Biochemist: The target is bacterial 6-carboxy-5,6,7,8-tetrahydropterin synthase, with this sequence: MHTSITKSFRFDASHLLEWHAGACANLHGHGYRVEVTVIGEPDDNGIVLDFDEIDQIVTSEVIEALDHTHLNDLIENPTAELIAAWIFEKLAKSLAGLAAVRIYESPDTWAEVRG

The starting design is a 94-residue minibinder: QTVSDYNLKNYDMEIVYISKPNDIALIIAFDEITEKYSFFEYNFKTETLDIIAESDSYSDIYDFTEKYAEQFGFDFSKDSYDMEYFIYIFDLFR

Here is the predicted structure of the unmutated complex.
């Protein structure tokens, strides 16, 4: 039985998309929400992966790197899609069972990268 | 109105524009409790936050924000050197 678990994170950052015709061509900021999904089989204690371990890894490798930053310094063309891809690639080496990264730029607008 | 007149910690915010010459930030925020979008103007000089519009629809509030922003011309921040203004607003909402 494959079970997924998800933990949510937030960071605030600025970005710009020079090619864009609208507001995104100016320096622009979001409170981003990130959902990190891990898939696996529950162990003898009934857990796939400890949520505290997910929290520690994502905070140290992603949130601390992105929060209060200008994303263009770290990510070329930081669209929601490419930010999610950057996060996925960053976490893939340290989170066993990483299945998806979803990033929200607004409450109902998101991009998702799946492994 | 003052920043303390709002419960900003319940908001999911987007800084749409900052105009340094006009000392303003234009912000769209979603209140997770009321489920409404508010368009704020923050004035860095007076340190005031004012609601300019509210809507249940993101697209409607965004279109309003774009129209409202025209009065400031096209002199909005385009450089990470202005990041300190963004950080200040991030901290207001956290």

Where does it sit?

Structural biologist: Every structure and binding outcome here is computed, not measured. The site spans target strand residues R10, D12 to S14 and H28 to G31, with loops carrying L27, H68 to H70 and P107. The binder's first strand pairs with the target backbone, while its second helix lays M83, F86, I87 and F90 alongside.

Biochemist: Call the best design so far the baseline. How does a variant with K78L and D91E compare?

Structural biologist: It probably matches the baseline, so neither edit stays. Loop residue 78 trades a hydrogen bond to target N26 for packing on L27, while E91 preserves the second helix's hydrogen bond to target H68.

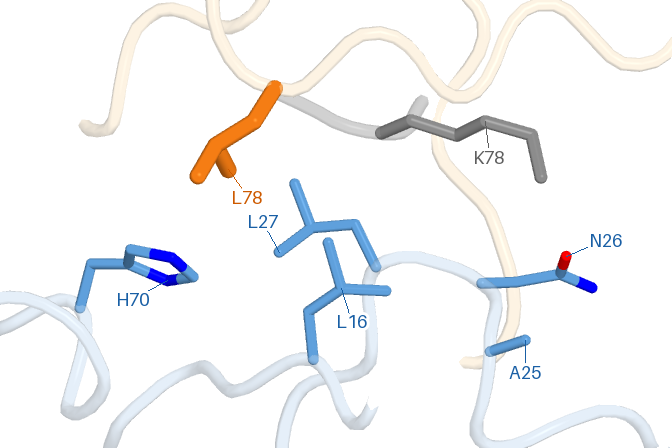
K78L near target N26 and L27, with the old side chain gray, the new orange and target residues blue. Throughout, dashed lines are the polar contacts of just the one model drawn; the description keeps to bonds found in a majority of the models.

Biochemist: Does I15D damage the interface?

Structural biologist: No, predicted binding benefits greatly, and this becomes the baseline. In the first strand, I15's backbone bond to target G29 gives way to a hydrogen bond from D15 to target H30. Backbone pairing with target G31 also shifts from binder M13 to E14. Aspartate plausibly suits the polar histidine, though the strand's rearrangement may contribute.

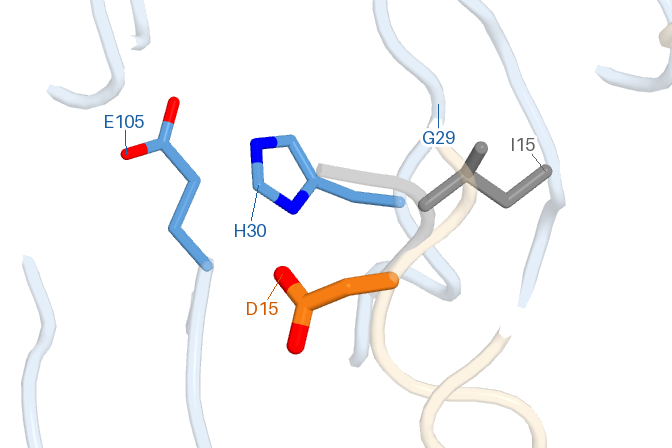
I15D beside target G29, H30 and E105.

Biochemist: Should M13L with F90R enhance or reduce affinity?

Structural biologist: A large reduction is expected. First-strand M13 touches target R10, D12 and H30, and helical F90 covers target D12, A13, G29 and H68. The variant cannot be placed reliably, so contacts cannot say which edit is responsible.

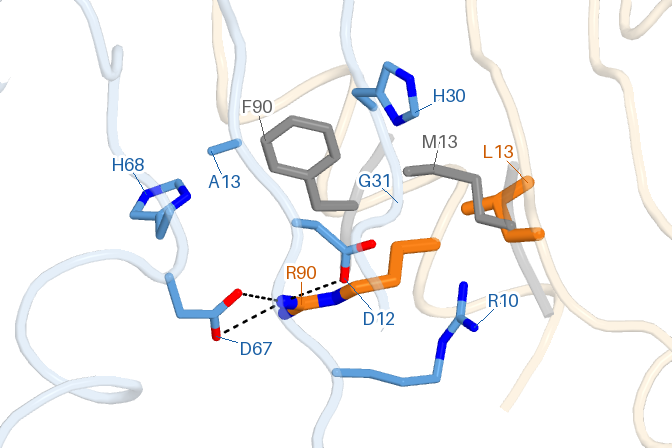
F90R and M13L with target D12, H30 and H68.

Biochemist: How does F86A fare against the baseline?

Structural biologist: It probably falls far short. The F86 ring rests against target S14, L27, H28 and G29, whereas alanine makes no lasting contact. Binder Y81 takes up much of that surface, apparently without compensating.

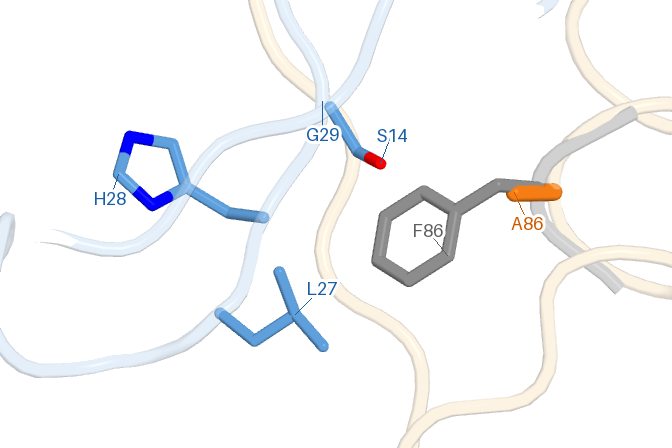
F86A with target S14, L27, H28 and G29.

Biochemist: Do Y17Q and F74L harm the interface?

Structural biologist: No, predicted binding holds, and the baseline stays. First-strand residue 17 meets target H28 either way, and loop residue 74 loses only a glancing touch on target N26. New hydrogen bonds, including binder D15 to target H28, bring no net gain.

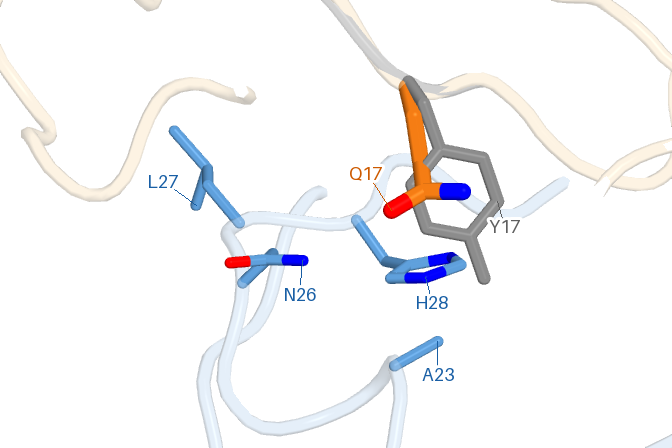
Y17Q near target N26, L27 and H28.

Biochemist: Which way should D12M with S77V move affinity?

Structural biologist: It is expected to fall. The binder's first-strand residue 12 still lies against target R10, and loop V77 settles on target L27. Binder E14 loses target P107 and binder F90 loses target H68, which might explain the decline, but neither edit is isolated.

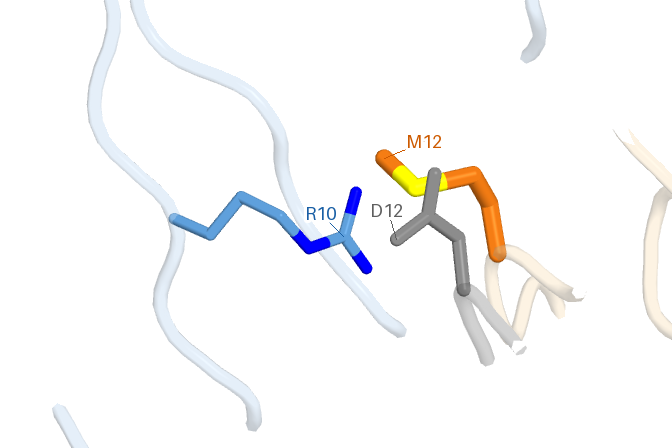
Binder edit D12M beside target R10.

Biochemist: How do E66S and K78R compare with the baseline?

Structural biologist: They probably match it and are not kept. First-helix E66 only grazes target A23, as loop K78 does target H70. Neither replacement holds a contact, so little seems to be lost.

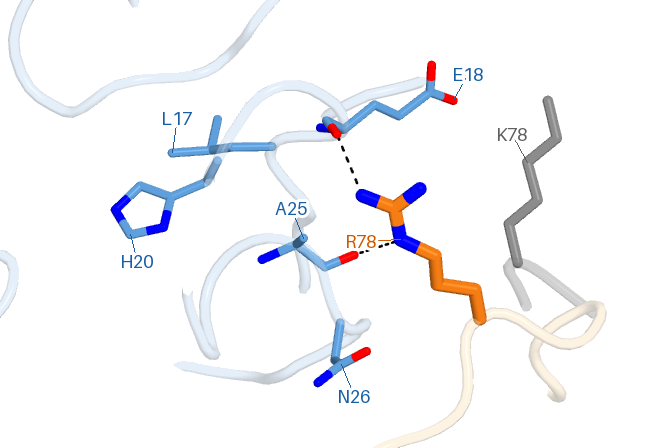
K78R near target E18 and N26, with the old binder laid onto the new pose.

Biochemist: Does Y58K damage the interface?

Structural biologist: Yes, predicted binding suffers. This first-helix tyrosine lies against target S106 and P107. Lysine instead makes a hydrogen bond to target S106 and a salt bridge to D108, while pairing with target G31 reverts to binder M13. Those polar contacts seem a poor exchange for a ring against proline.

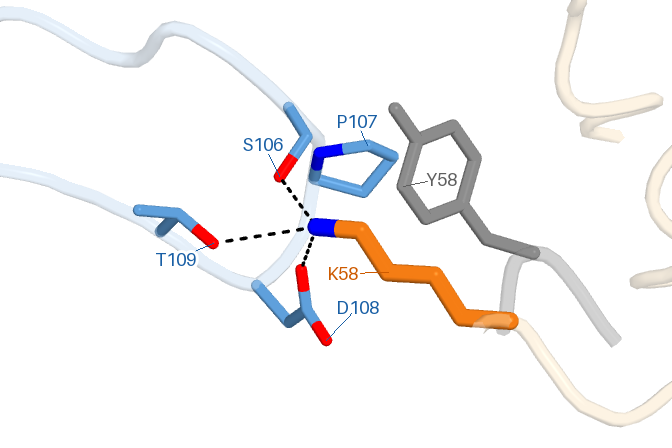
Y58K with target S106, P107 and D108.

Biochemist: Is M13L with F72H likely to raise or lower affinity?

Structural biologist: Neither is expected, so the baseline stands. L13 keeps the backbone bond to target R10 but loses packing on target D12 and H30. First-helix residue 72 has no stable contact either way. This tolerance suggests F90R drove the earlier collapse.

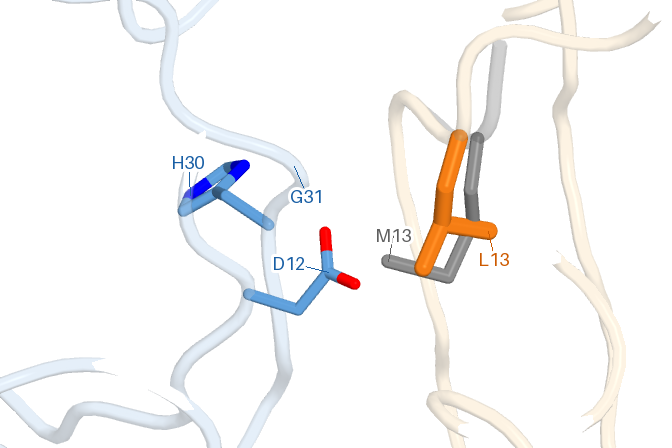
M13L near target D12, H30 and G31.

Biochemist: How does F86H measure up?

Structural biologist: It probably underperforms the baseline. Histidine retains target S14 and L27 but lets go of H28 and G29. A smaller, more polar ring apparently covers this patch less well.

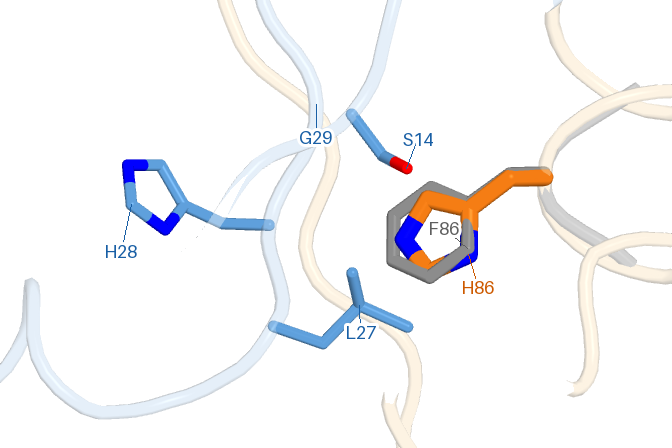
F86H with target S14, L27, H28 and G29.

Biochemist: Would F90M hurt the interface?

Structural biologist: Yes, modelled binding suffers badly. Methionine reaches target D12, A13 and H68 but misses G29. Glycine leaves its backbone exposed, and a flat ring may cover that better than a flexible chain.

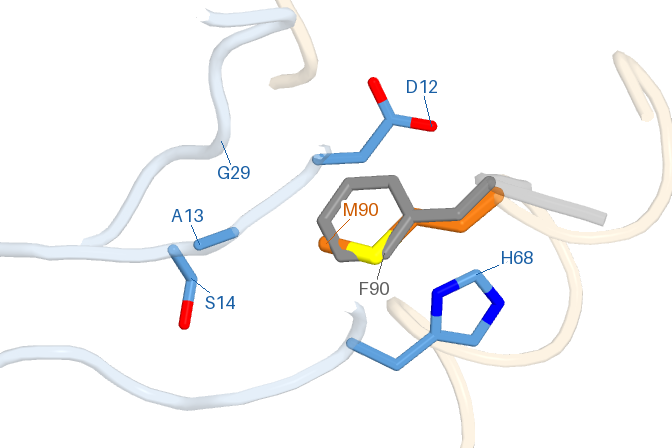
F90M with target D12, A13, G29 and H68.

Biochemist: Should E14D with F74V enhance or reduce affinity?

Structural biologist: A reduction is expected. First-strand D14 keeps the backbone pairing with target G31 but, being shorter, seemingly cannot reach P107. V74 loses the loop's faint touch on target N26. Either edit could be responsible.

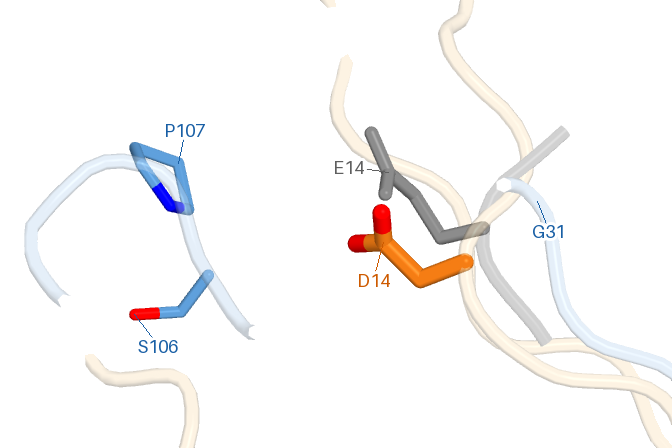
E14D near target G31, S106 and P107.

Biochemist: How does Y17Q with Y81L compare?

Structural biologist: It probably outperforms the baseline, and both edits carry forward. Q17 still meets target H28, while loop L81 nestles against target L27 and H70, where tyrosine had no steady hold. Binder D15 gains a hydrogen bond to target H28, binder V16 packs against target G29, and binder F76 pairs with the backbone of target L27. Leucine's nonpolar fit is a plausible cause, but neither edit appears alone.

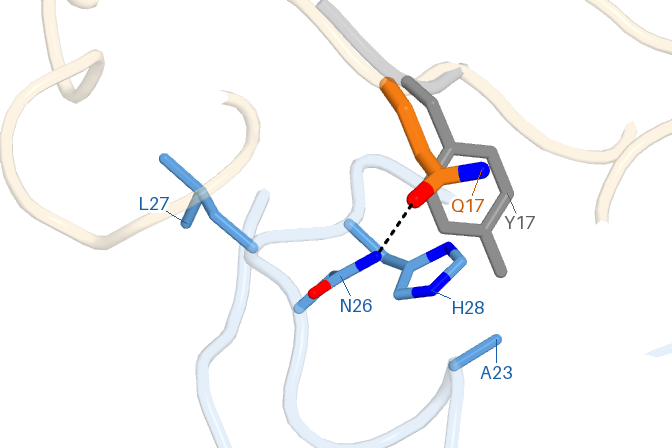
Y17Q with target A23, N26, L27 and H28.

Biochemist: Do D12E and D31N damage this new baseline's interface?

Structural biologist: No, predicted binding holds, though neither is kept. Binder E12 forms a salt bridge with target R10, which aspartate hardly reaches, to no evident benefit. Second-strand residue 31 has no lasting target contact in either form.

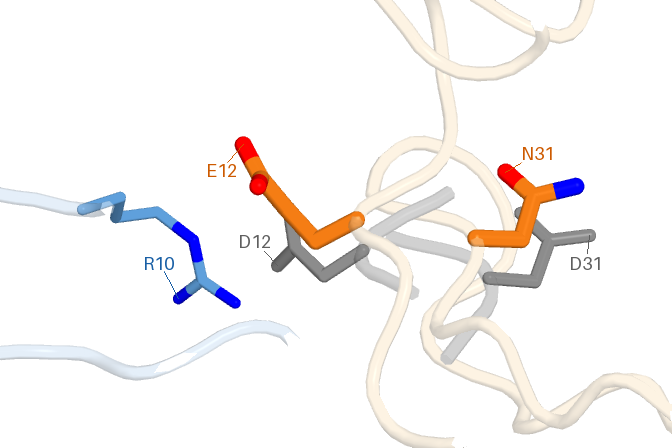
Binder edits D12E and D31N, with target R10.

Biochemist: Which way should M13L alone move affinity?

Structural biologist: It is expected to fall. Residue 13 swaps packing on target D12 for a backbone bond to target R10, and binder R94 loses target H68. Since the edit was tolerated alongside F72H on the earlier baseline, its cost seems to depend on context.

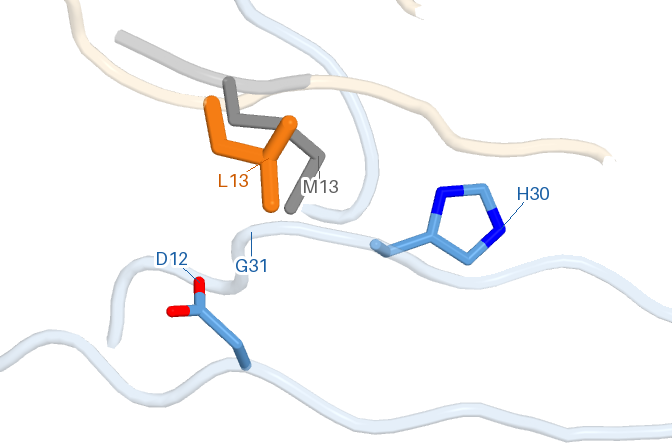
M13L beside target D12, H30 and G31.

Biochemist: How does F90I fare?

Structural biologist: It probably falls far below the baseline. Isoleucine keeps target D12 and H68 but loses A13 and G29. Binder D15, V16 and F76 also lose contacts, suggesting that the ring helps seat the wider interface and that hydrophobicity alone is insufficient.

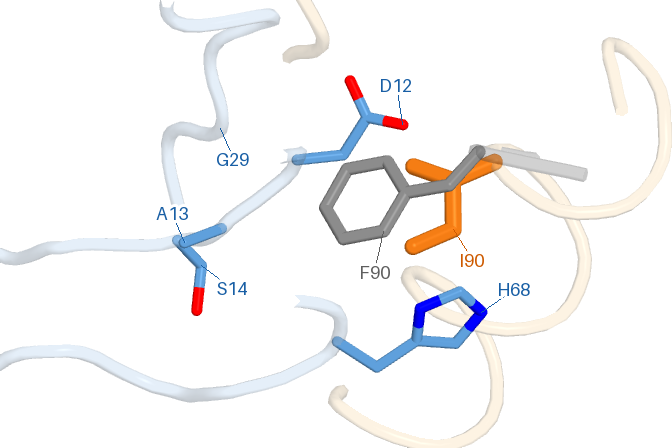
F90I with target D12, A13, G29 and H68.

Biochemist: Does D23N harm the interface?

Structural biologist: No, modelled binding holds, and the baseline is unchanged. Neither side chain at this second-strand position steadily engages the target.

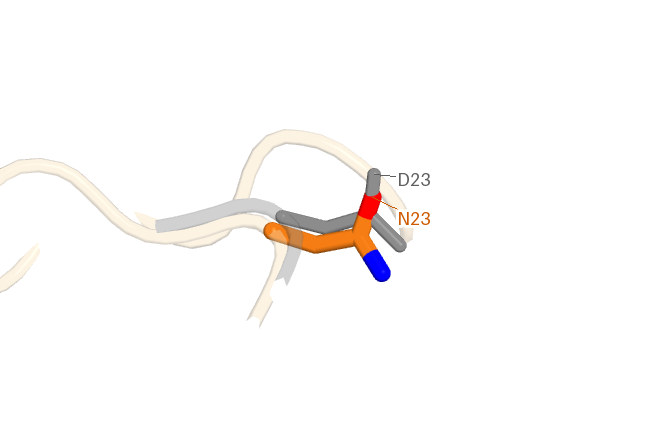
D23N, with no target residue close enough to draw.

Biochemist: Should D15S raise or lower affinity?

Structural biologist: It is expected to lower it. Aspartate hydrogen-bonds to target H28 and H30, whereas serine merely brushes G29 and H30. Binder F76 also loses its pairing with target L27. A short hydroxyl apparently cannot bridge the histidines as a carboxylate can.

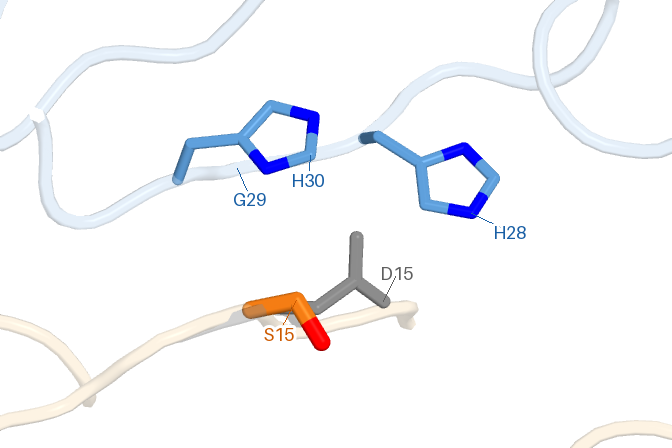
D15S with target H28, G29 and H30.

Biochemist: Which design is best overall?

Structural biologist: The one carrying I15D, Y17Q and Y81L, which is predicted to be far better than the start, with a confidently modelled interface: QTVSDYNLKNYDMEDVQISKPNDIALIIAFDEITEKYSFFEYNFKTETLDIIAESDSYSDIYDFTEKYAEQFGFDFSKDSLDMEYFIYIFDLFR

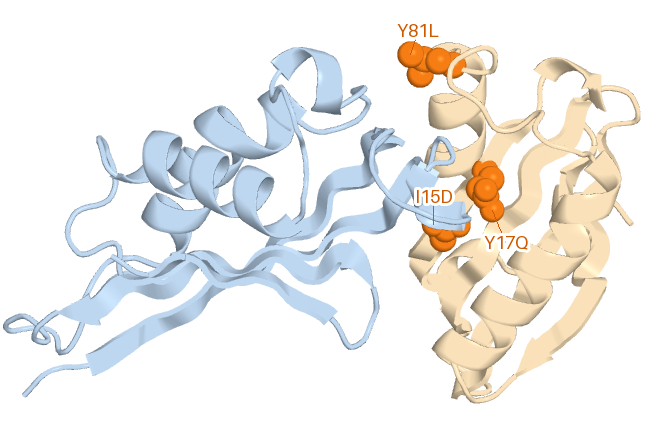
The final complex, target pale blue and binder pale orange, with side chains changed from the start as orange spheres.

Biochemist: What does this target want from a binder?

Structural biologist: The predictions favor a strand paired with target G29 and G31, with aspartate at binder position 15 engaging target H28 and H30. Beside it, they favor phenylalanines at binder positions 86 and 90, covering the surface around target G29. Tyrosine at 58 suits target P107. Leucine at 81 against target L27 and H70 is favored together with glutamine at 17, and binder M13 and E14 seem worth retaining.

They disfavor smaller or non-aromatic replacements for the phenylalanines, serine at 15 and lysine at 58. Extra peripheral salt bridges bring no predicted gain in these variants.